Q: The target is a Shewanella protein of the Tir chaperone (CesT) family: MSEQYKQAISSLYKALSLTMPEIEKITSLQIGEQVAHITEHPEGQLLMFSDIGVIDNFNLTELLKLNMFSQSVYKPVIGLDTHSNSAVIWSRQSLSNGASELVYQQLEQLSQASDIAIDSVKEGAVVITEPSFDVNRFRV

The starting binder is a nanobody: QVQLQESGGGLVQAGGSLRLSCAASGSISGIILKTWYRQAPGKQREWVATMIGNFLAMYASSVEGRFTLSRDNAKNTVYLQMNSLKPEDTAVYYCNLMSKKDEYWGQGTQVTVSS

Predicted complex (target, then binder):
């Protein structure tokens, strides 16, 4: 793993006011009831992903809206394996473009999109409220 | 100590197909990323495709639509189906498995696509 990746993870932990553990190949953070995974993959890219589970009851129209609404490099994408009906929400950005500042924004967008996707499974409709970012949602 | 063995490489004409296999010597439980890389002579190693967990696959733009990842967890094996092969796909293909703490590499299998 690159020094740029280590710096990005260090900056993220500082921004979240969390005590940083020894950096492993994949960093995992608790966000509410879900876990976000962060790694450098492929080389030079900062990949974040969260498993949102088997989506048999997802409202696919609402999930597609999440894929369509953003033009930013931080925009998460929902991937679906139709054989298992399993889904992952993920995003990727280049480490070379000041990624330490942008890593927080990337995680924030992943967290918000994950919440919306999970709510659409449970209730059939998603109500988007004012974004709130609680550092207590992110733990080592 | 997981050891990886790639197979299925060989010589094929352009437009042909090959299926690569990556067999692990032990359980791949705890593997989060299952990846194929390739390296052509005189070039840097290139990322080809990655499966996150057991279901989501990402592909390099140069192979998307032509290559497909799959797995058979009962056999501890990852596959790369390569269709519509081009001479530019000629390389040694390497399997890589990554857990939270560990990363495992195979020795590679040669793929040669003739025009």
């Amino acid at each position: 793993m690159s020094e740029q990746y280590k710096q990005a993870i260090s900056s993220l932990y500082k921004a979240l006011s969390l005590t940083m553990p020894e950096i492993e190949k994949i960093t995992s953070l608790q966000i509410g009831e879900q876990v976000a995974h962060i790694t450098e993959h492929p080389e030079g890219q900062l990949l974040m992903f969260s498993d949102i589970g088997v989506i048999d009851n997802f409202n696919l129209t609402e999930l597609l809206k999440l894929n369509m609404f953003s033009q930013s490099v931080y925009k998460p994408v929902i991937g679906l394996d139709t054989h298992s009906n399993s889904a992952v929400i993920w995003s990727r950005q280049s480490l070379s473009n000041g990624a330490s500042e942008l890593v927080y924004q990337q995680l924030e967008q992943l967290s918000q999109a994950s919440d919306i996707a999970i709510d659409s499974v449970k209730e059939g409709a998603v109500v988007i409220t004012e974004p709130s970012f609680d550092v207590n949602r992110f733990r080592v | 100590q997981v050891q990886l063995q790639e197979s299925g490489g060989g010589l094929v004409q352009a437009g042909g197909s090959l299926r690569l296999s990556c067999a692990a010597s032990g359980s791949i439980s705890g593997i989060i990323l299952k990846t194929w890389y390739r390296q052509a002579p005189g070039k840097q190693r290139e990322w080809v495709a990655t499966m996150i967990g057991n279901f989501l696959a990402m592909y390099a733009s140069s192979v998307e639509g032509r290559f497909t990842l799959s797995r058979d967890n009962a056999k501890n094996t990852v596959y790369l189906q390569m269709n519509s092969l081009k001479p530019e796909d000629t390389a040694v293909y390497y399997c890589n498995l990554m857990s939270k703490k560990d990363e495992y590499w195979g020795q590679g299998t040669q793929v040669t696509v003739s025009s």

How does it sit on the target?

A: Every structure and binding effect described here is computed rather than measured. Numbering runs sequentially along each chain, not by an antibody scheme.

The binder covers a patch made mostly of strands. In CDR1, I32 touches target I26 and F49, and L33 touches target H41, which hydrogen-bonds with binder T35 and T50. In CDR2, I52, F55, L56 and M58 spread over a largely hydrophobic surface including target L47, F49, V88 and W90. CDR3 pairs its backbone with target K25 and I26 and forms salt bridges with target E24 and K25.

Q: Briefly, what do I52→L and F55→Q, both in CDR2, do to binding?

A: They are predicted to improve it, and this mutant becomes the template, the design that further mutations build on. L52 keeps target F49 and also reaches W90. F55 lay against target D81, S86 and V88; Q55 keeps the last two and hydrogen-bonds to target D51 and S86. An amide probably suits this polar rim better than a phenyl ring, though either mutation could be responsible.

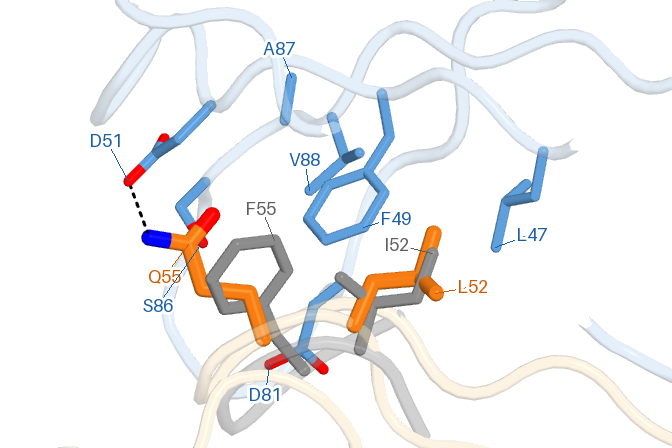
F55→Q and I52→L near target F49, D51, S86 and V88, with old side chains gray, new ones orange and target residues blue. These views use one predicted model apiece and draw its polar contacts as dashes; a bond that most other predictions lack is treated as absent in the text.

Q: We are choosing which designs to keep, so should T50→P with G53→S, in CDR2, bind worse than the template?

A: Yes, it is expected to bind worse. S53 adds a hydrogen bond to target D51, but proline has no hydroxyl to keep T50's bond to target H41. Binder Y37 picks up that histidine, yet the gains apparently fall short.

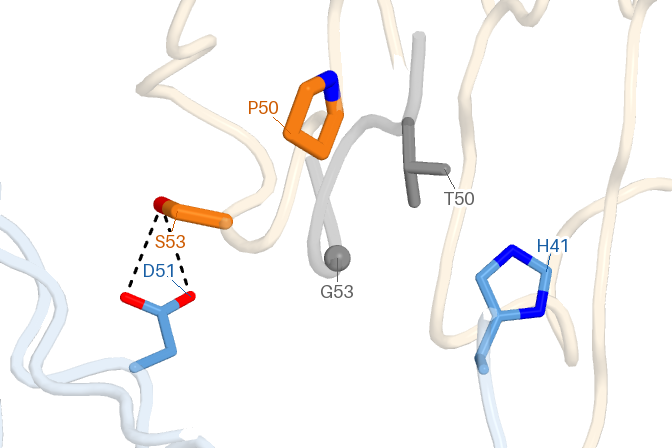
G53→S and T50→P with target H41 and D51.

Q: Does the mutant with L33→Y in CDR1 and M98→A in CDR3 bind less or more avidly?

A: Far less avidly in the prediction, and in a different pose. L33 touched target H41 and F49, whereas Y33 lies against target D51. A98 loses methionine's hold on target K25 and I26. Added bulk at one site or a gap at the other could displace the binder.

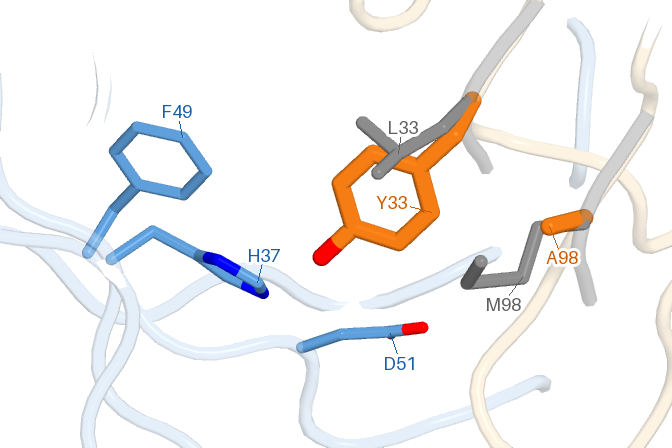
L33→Y and M98→A with target H37, F49 and D51, the template overlaid on the mutant's pose.

Q: Imagine changing only I32→L in CDR1 and L56→V in CDR2. How would affinity compare?

A: Predicted affinity is higher, making this the new template. L32 keeps target I26 and H37 but leaves F49. V56 keeps target G79 and V88 and adds L80. Nearby, binder L33, L52 and M58 gain target I26, V88 and L47 respectively, suggesting that the hydrophobic surfaces nest more closely.

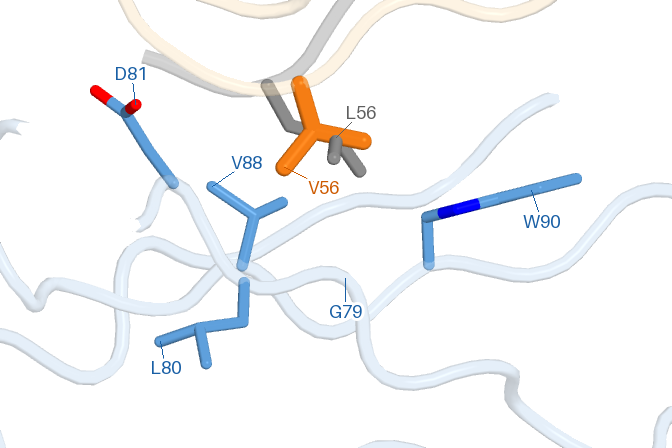
L56→V beside target G79, L80 and V88.

Q: Is the mutant with L33→A in CDR1 and S99→L in CDR3 a stronger binder?

A: No, it is modelled as far weaker, with an altered pose. L33 sat among target I26, H41 and F49, while alanine only grazes I26. S99 was marginal, and L99 finds no stable partner. Emptying the space that L33 filled is a plausible cause.

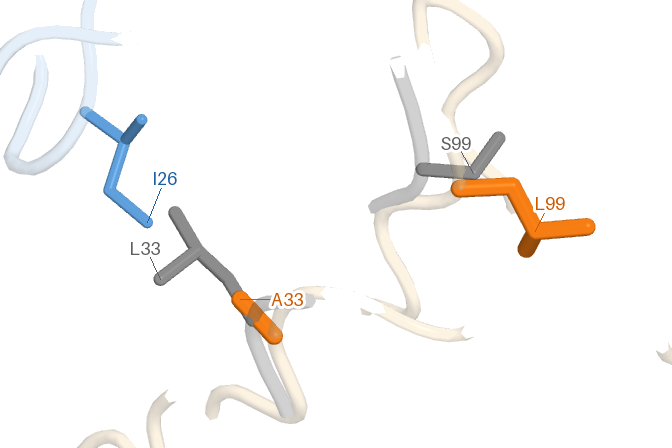
L33→A and S99→L with target I26, the template overlaid on the mutant's pose.

Q: What about M58→I in CDR2 with D102→Q in CDR3?

A: They greatly impair predicted binding. The binder repositions, and I58 merely brushes target I26, T39 and H41, where M58 rested on target L47, W90 and R92. Q102 loses a faint contact with target K25. The contacts do not reveal which mutation drives the move.

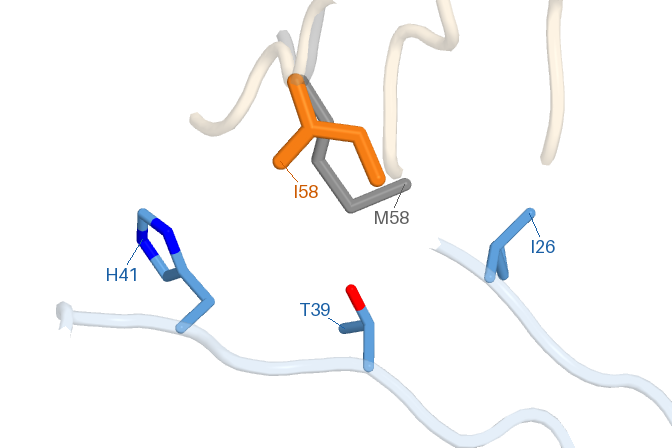
M58→I with target I26, T39 and H41, the template overlaid on the mutant's pose.

Q: Should D102→E with E103→F, in CDR3, bind worse than the template?

A: Yes, far worse by prediction, and the pose shifts. E103 formed a salt bridge with target K25, which phenylalanine cannot do, and neither new residue holds a target contact. Losing that charge pair probably matters more than lengthening the peripheral D102.

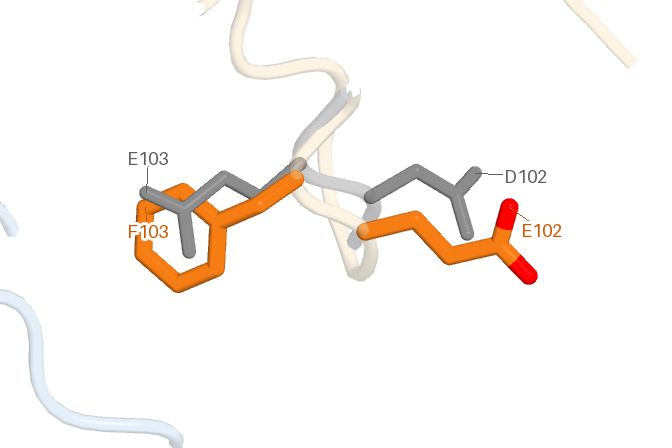
E103→F and D102→E, the template overlaid on the mutant's pose, with no target residue near enough to draw.

Q: With L33→I in CDR1 and L52→I in CDR2, is binding less or more avid?

A: Much less avid, as computed. I33 retains leucine's partners, while I52 keeps target F49 and W90 but trades V88 for L47. Binder Q55 loses its hydrogen bond to target D51, and binder M58 leaves target L47. Branching nearer the backbone may disturb the neighbours, though the contact changes look modest for such a drop.

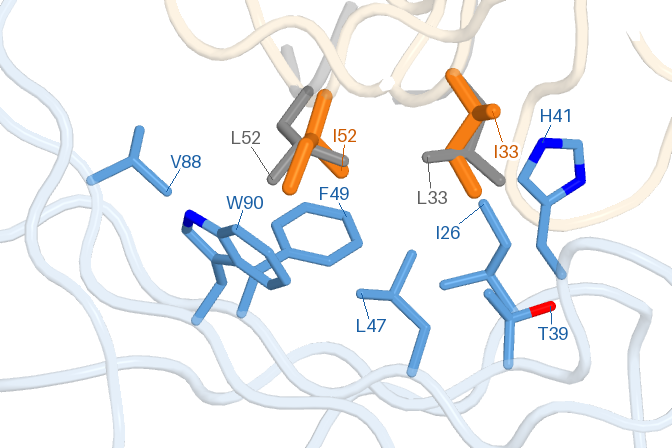
L33→I and L52→I among target I26, H41, L47, F49, V88 and W90.

Q: Suppose CDR2 carries L52→Y and Q55→H. How would affinity compare?

A: Expected affinity is far lower. Y52 touches target L47 and F49 but gives up V88 and W90. H55 replaces glutamine's hydrogen bonds to target D51 and S86 with a backbone bond to target S84. The rings may fit poorly where slimmer side chains sat.

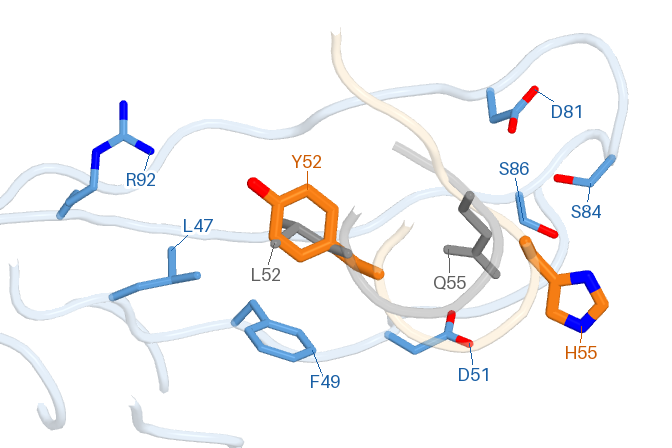
Q55→H and L52→Y near target L47, F49, D51, S84 and S86.

Q: Do L32→S in CDR1 and L52→W in CDR2 make a stronger binder?

A: No, a much weaker one is predicted. Small, polar S32 lets go of target I26 and H37. W52 keeps target F49 and V88 but exchanges W90 for D51. It may crowd binder Q55, which loses its own bond to that aspartate.

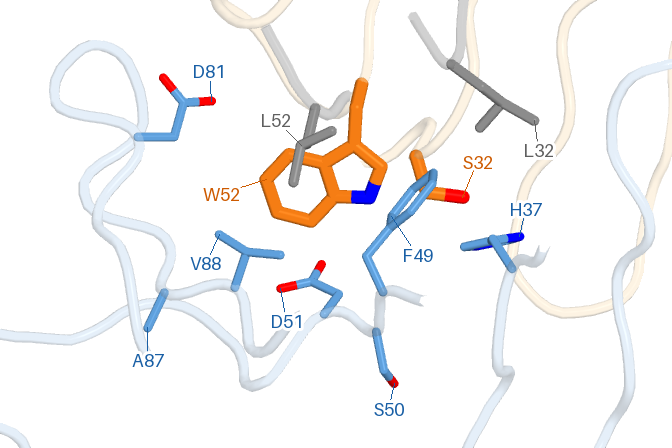
L52→W and L32→S near target H37, F49, D51 and V88.

Q: In short, how do G53→L and M58→V, in CDR2, affect binding?

A: They improve it in the model, and this mutant becomes the template. Glycine scarcely reached target F49; L53 lies against target F49, D51 and V88, apparently filling vacant space. V58 keeps target W90 but drops L47 and R92. Binder L32 gains target F49, and framework R71 forms a salt bridge with target D81. Neither mutation's share is isolated.

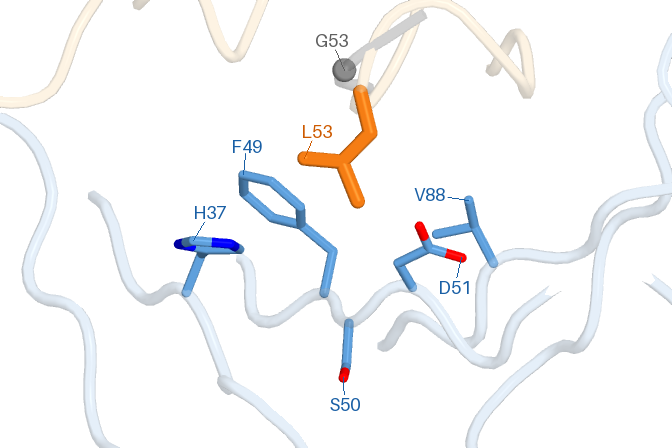
G53→L beside target F49, D51 and V88.

Q: Should we expect L33→F in CDR1 with L53→A in CDR2 to bind worse than this template?

A: Yes, the prediction is far worse, and it settles on no reliable pose, so the new contacts are uncertain. Phenylalanine may overfill L33's place among target I26, H41 and F49, while alanine removes most of the side chain that reached target F49, D51 and V88.

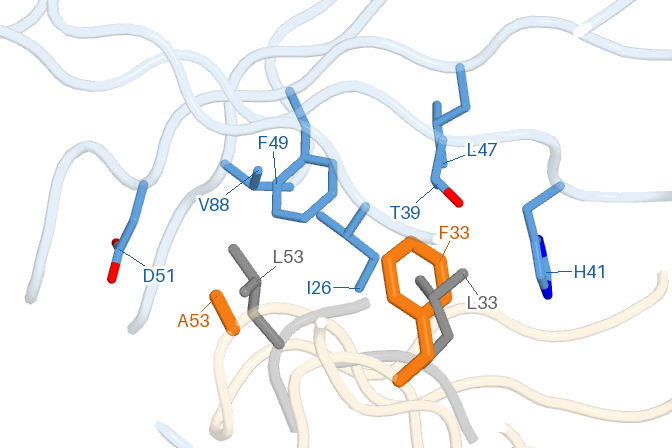
L33→F and L53→A with target I26, H41, F49, D51 and V88.

Q: Does L33→I in CDR1 with D102→H in CDR3 bind less or more avidly?

A: Less avidly, as modelled. I33 keeps the same partners, and H102 skims target K25 as aspartate did, so local contacts explain little. Elsewhere, binder L32 leaves target F49, and framework W47 and R71 lose their bonds to target H41 and D81.

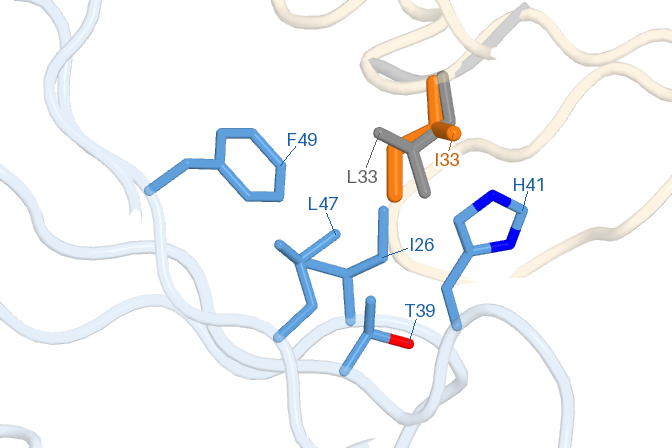
L33→I among target I26, H41 and F49.

Q: Picture the template with L33→F in CDR1 and L53→I in CDR2. What happens to affinity?

A: Computed affinity falls a long way. The binder cannot be placed with confidence, so what replaces the leucines' contacts around target F49 is unknown. Both mutants carrying F33 behave this way, which casts suspicion on the ring, although both also lose L53.

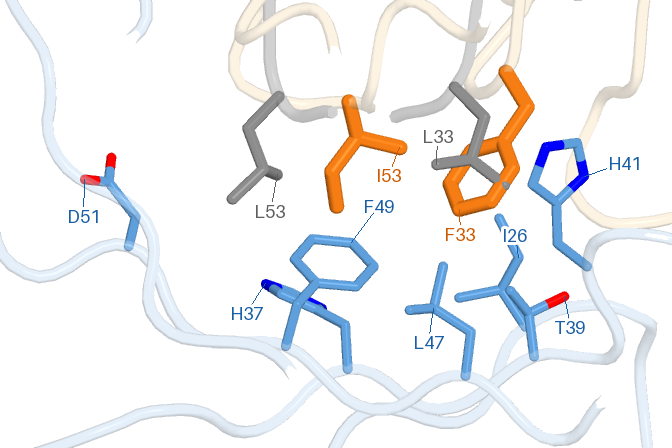
L33→F and L53→I with target I26, H41, F49 and D51.

Q: Is binding stronger with L32→Q in CDR1 and L52→V in CDR2?

A: No, it is predicted to be far weaker. Q32 loses target H37 and sets a polar side chain against hydrophobic target I26 and F49. V52 touches target F49 instead of V88 and W90, perhaps being too short to span them.

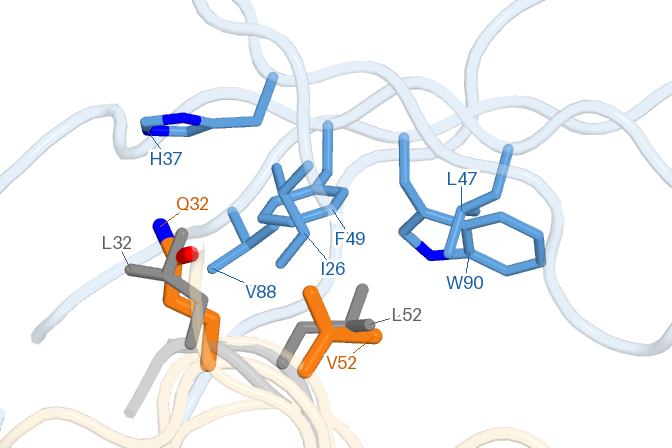
L32→Q and L52→V near target I26, H37, F49, V88 and W90.

Q: And the effect of L53→G in CDR2 with K100→W in CDR3?

A: Modelled binding is greatly impaired. Glycine gives up target D51 and V88 and hardly meets F49. W100 preserves the backbone hydrogen bonds to target K25 and I26, but only leans on target E24, where lysine made a salt bridge. Both losses may contribute.

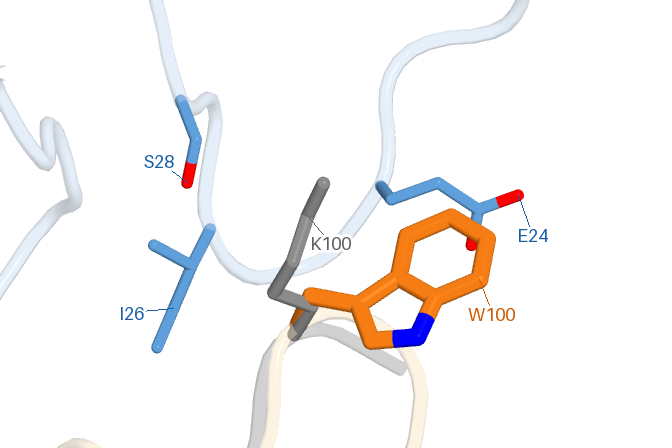
K100→W beside target E24, I26 and S28.

Q: Should L53→Y in CDR2 with D102→S in CDR3 bind worse than the template?

A: Yes, worse binding is predicted, in another pose. Y53 meets target D81 instead of F49, D51 and V88, and S102 loses a glancing contact with target K25. Tyrosine may be too large for leucine's niche.

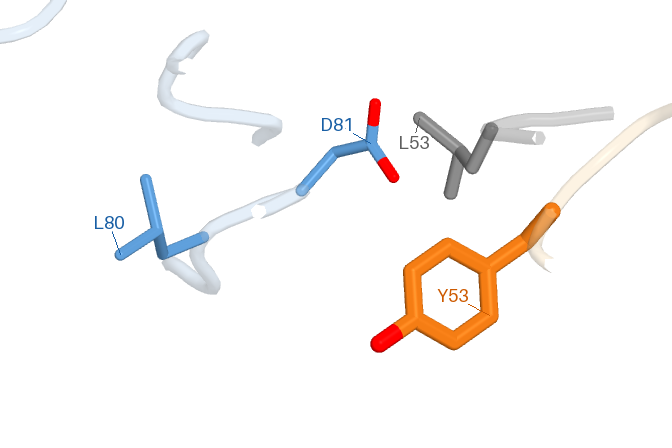
L53→Y with target L80 and D81, the template overlaid on the mutant's pose.

Q: Which design comes out best overall?

A: The one carrying I32→L, I52→L, G53→L, F55→Q, L56→V and M58→V. It is predicted to bind far better than the start, with a confidently modelled interface. Its sequence is: QVQLQESGGGLVQAGGSLRLSCAASGSISGILLKTWYRQAPGKQREWVATMLLNQVAVYASSVEGRFTLSRDNAKNTVYLQMNSLKPEDTAVYYCNLMSKKDEYWGQGTQVTVSS

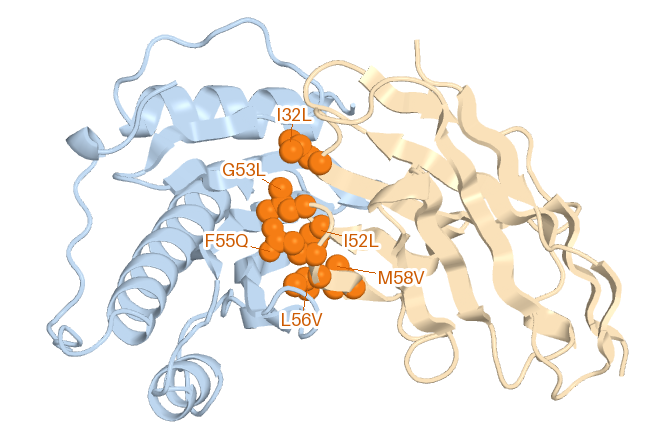
The whole final complex, with the target pale blue, the binder pale orange and side chains that differ from the start as orange spheres.

Q: What does this target want from a binder?

A: The predictions favor medium-sized aliphatic side chains over target I26, F49, V88 and W90: leucines at binder positions 32, 33, 52 and 53, and valines at 56 and 58. Around that core they favor polar partners, with binder Q55 bonding to target D51 and S86, and binder T50 to target H41. In CDR3 they favor keeping the backbone pairing, M98 against target K25 and I26, K100 and K101 opposite target E24, and E103 opposite target K25.

They disfavor aromatic rings at binder positions 33, 52 and 53, polar replacements at 32, shortening or β-branching those leucines, and removing the CDR3 salt bridges. Because the mutations come in pairs, each single-position preference remains an inference.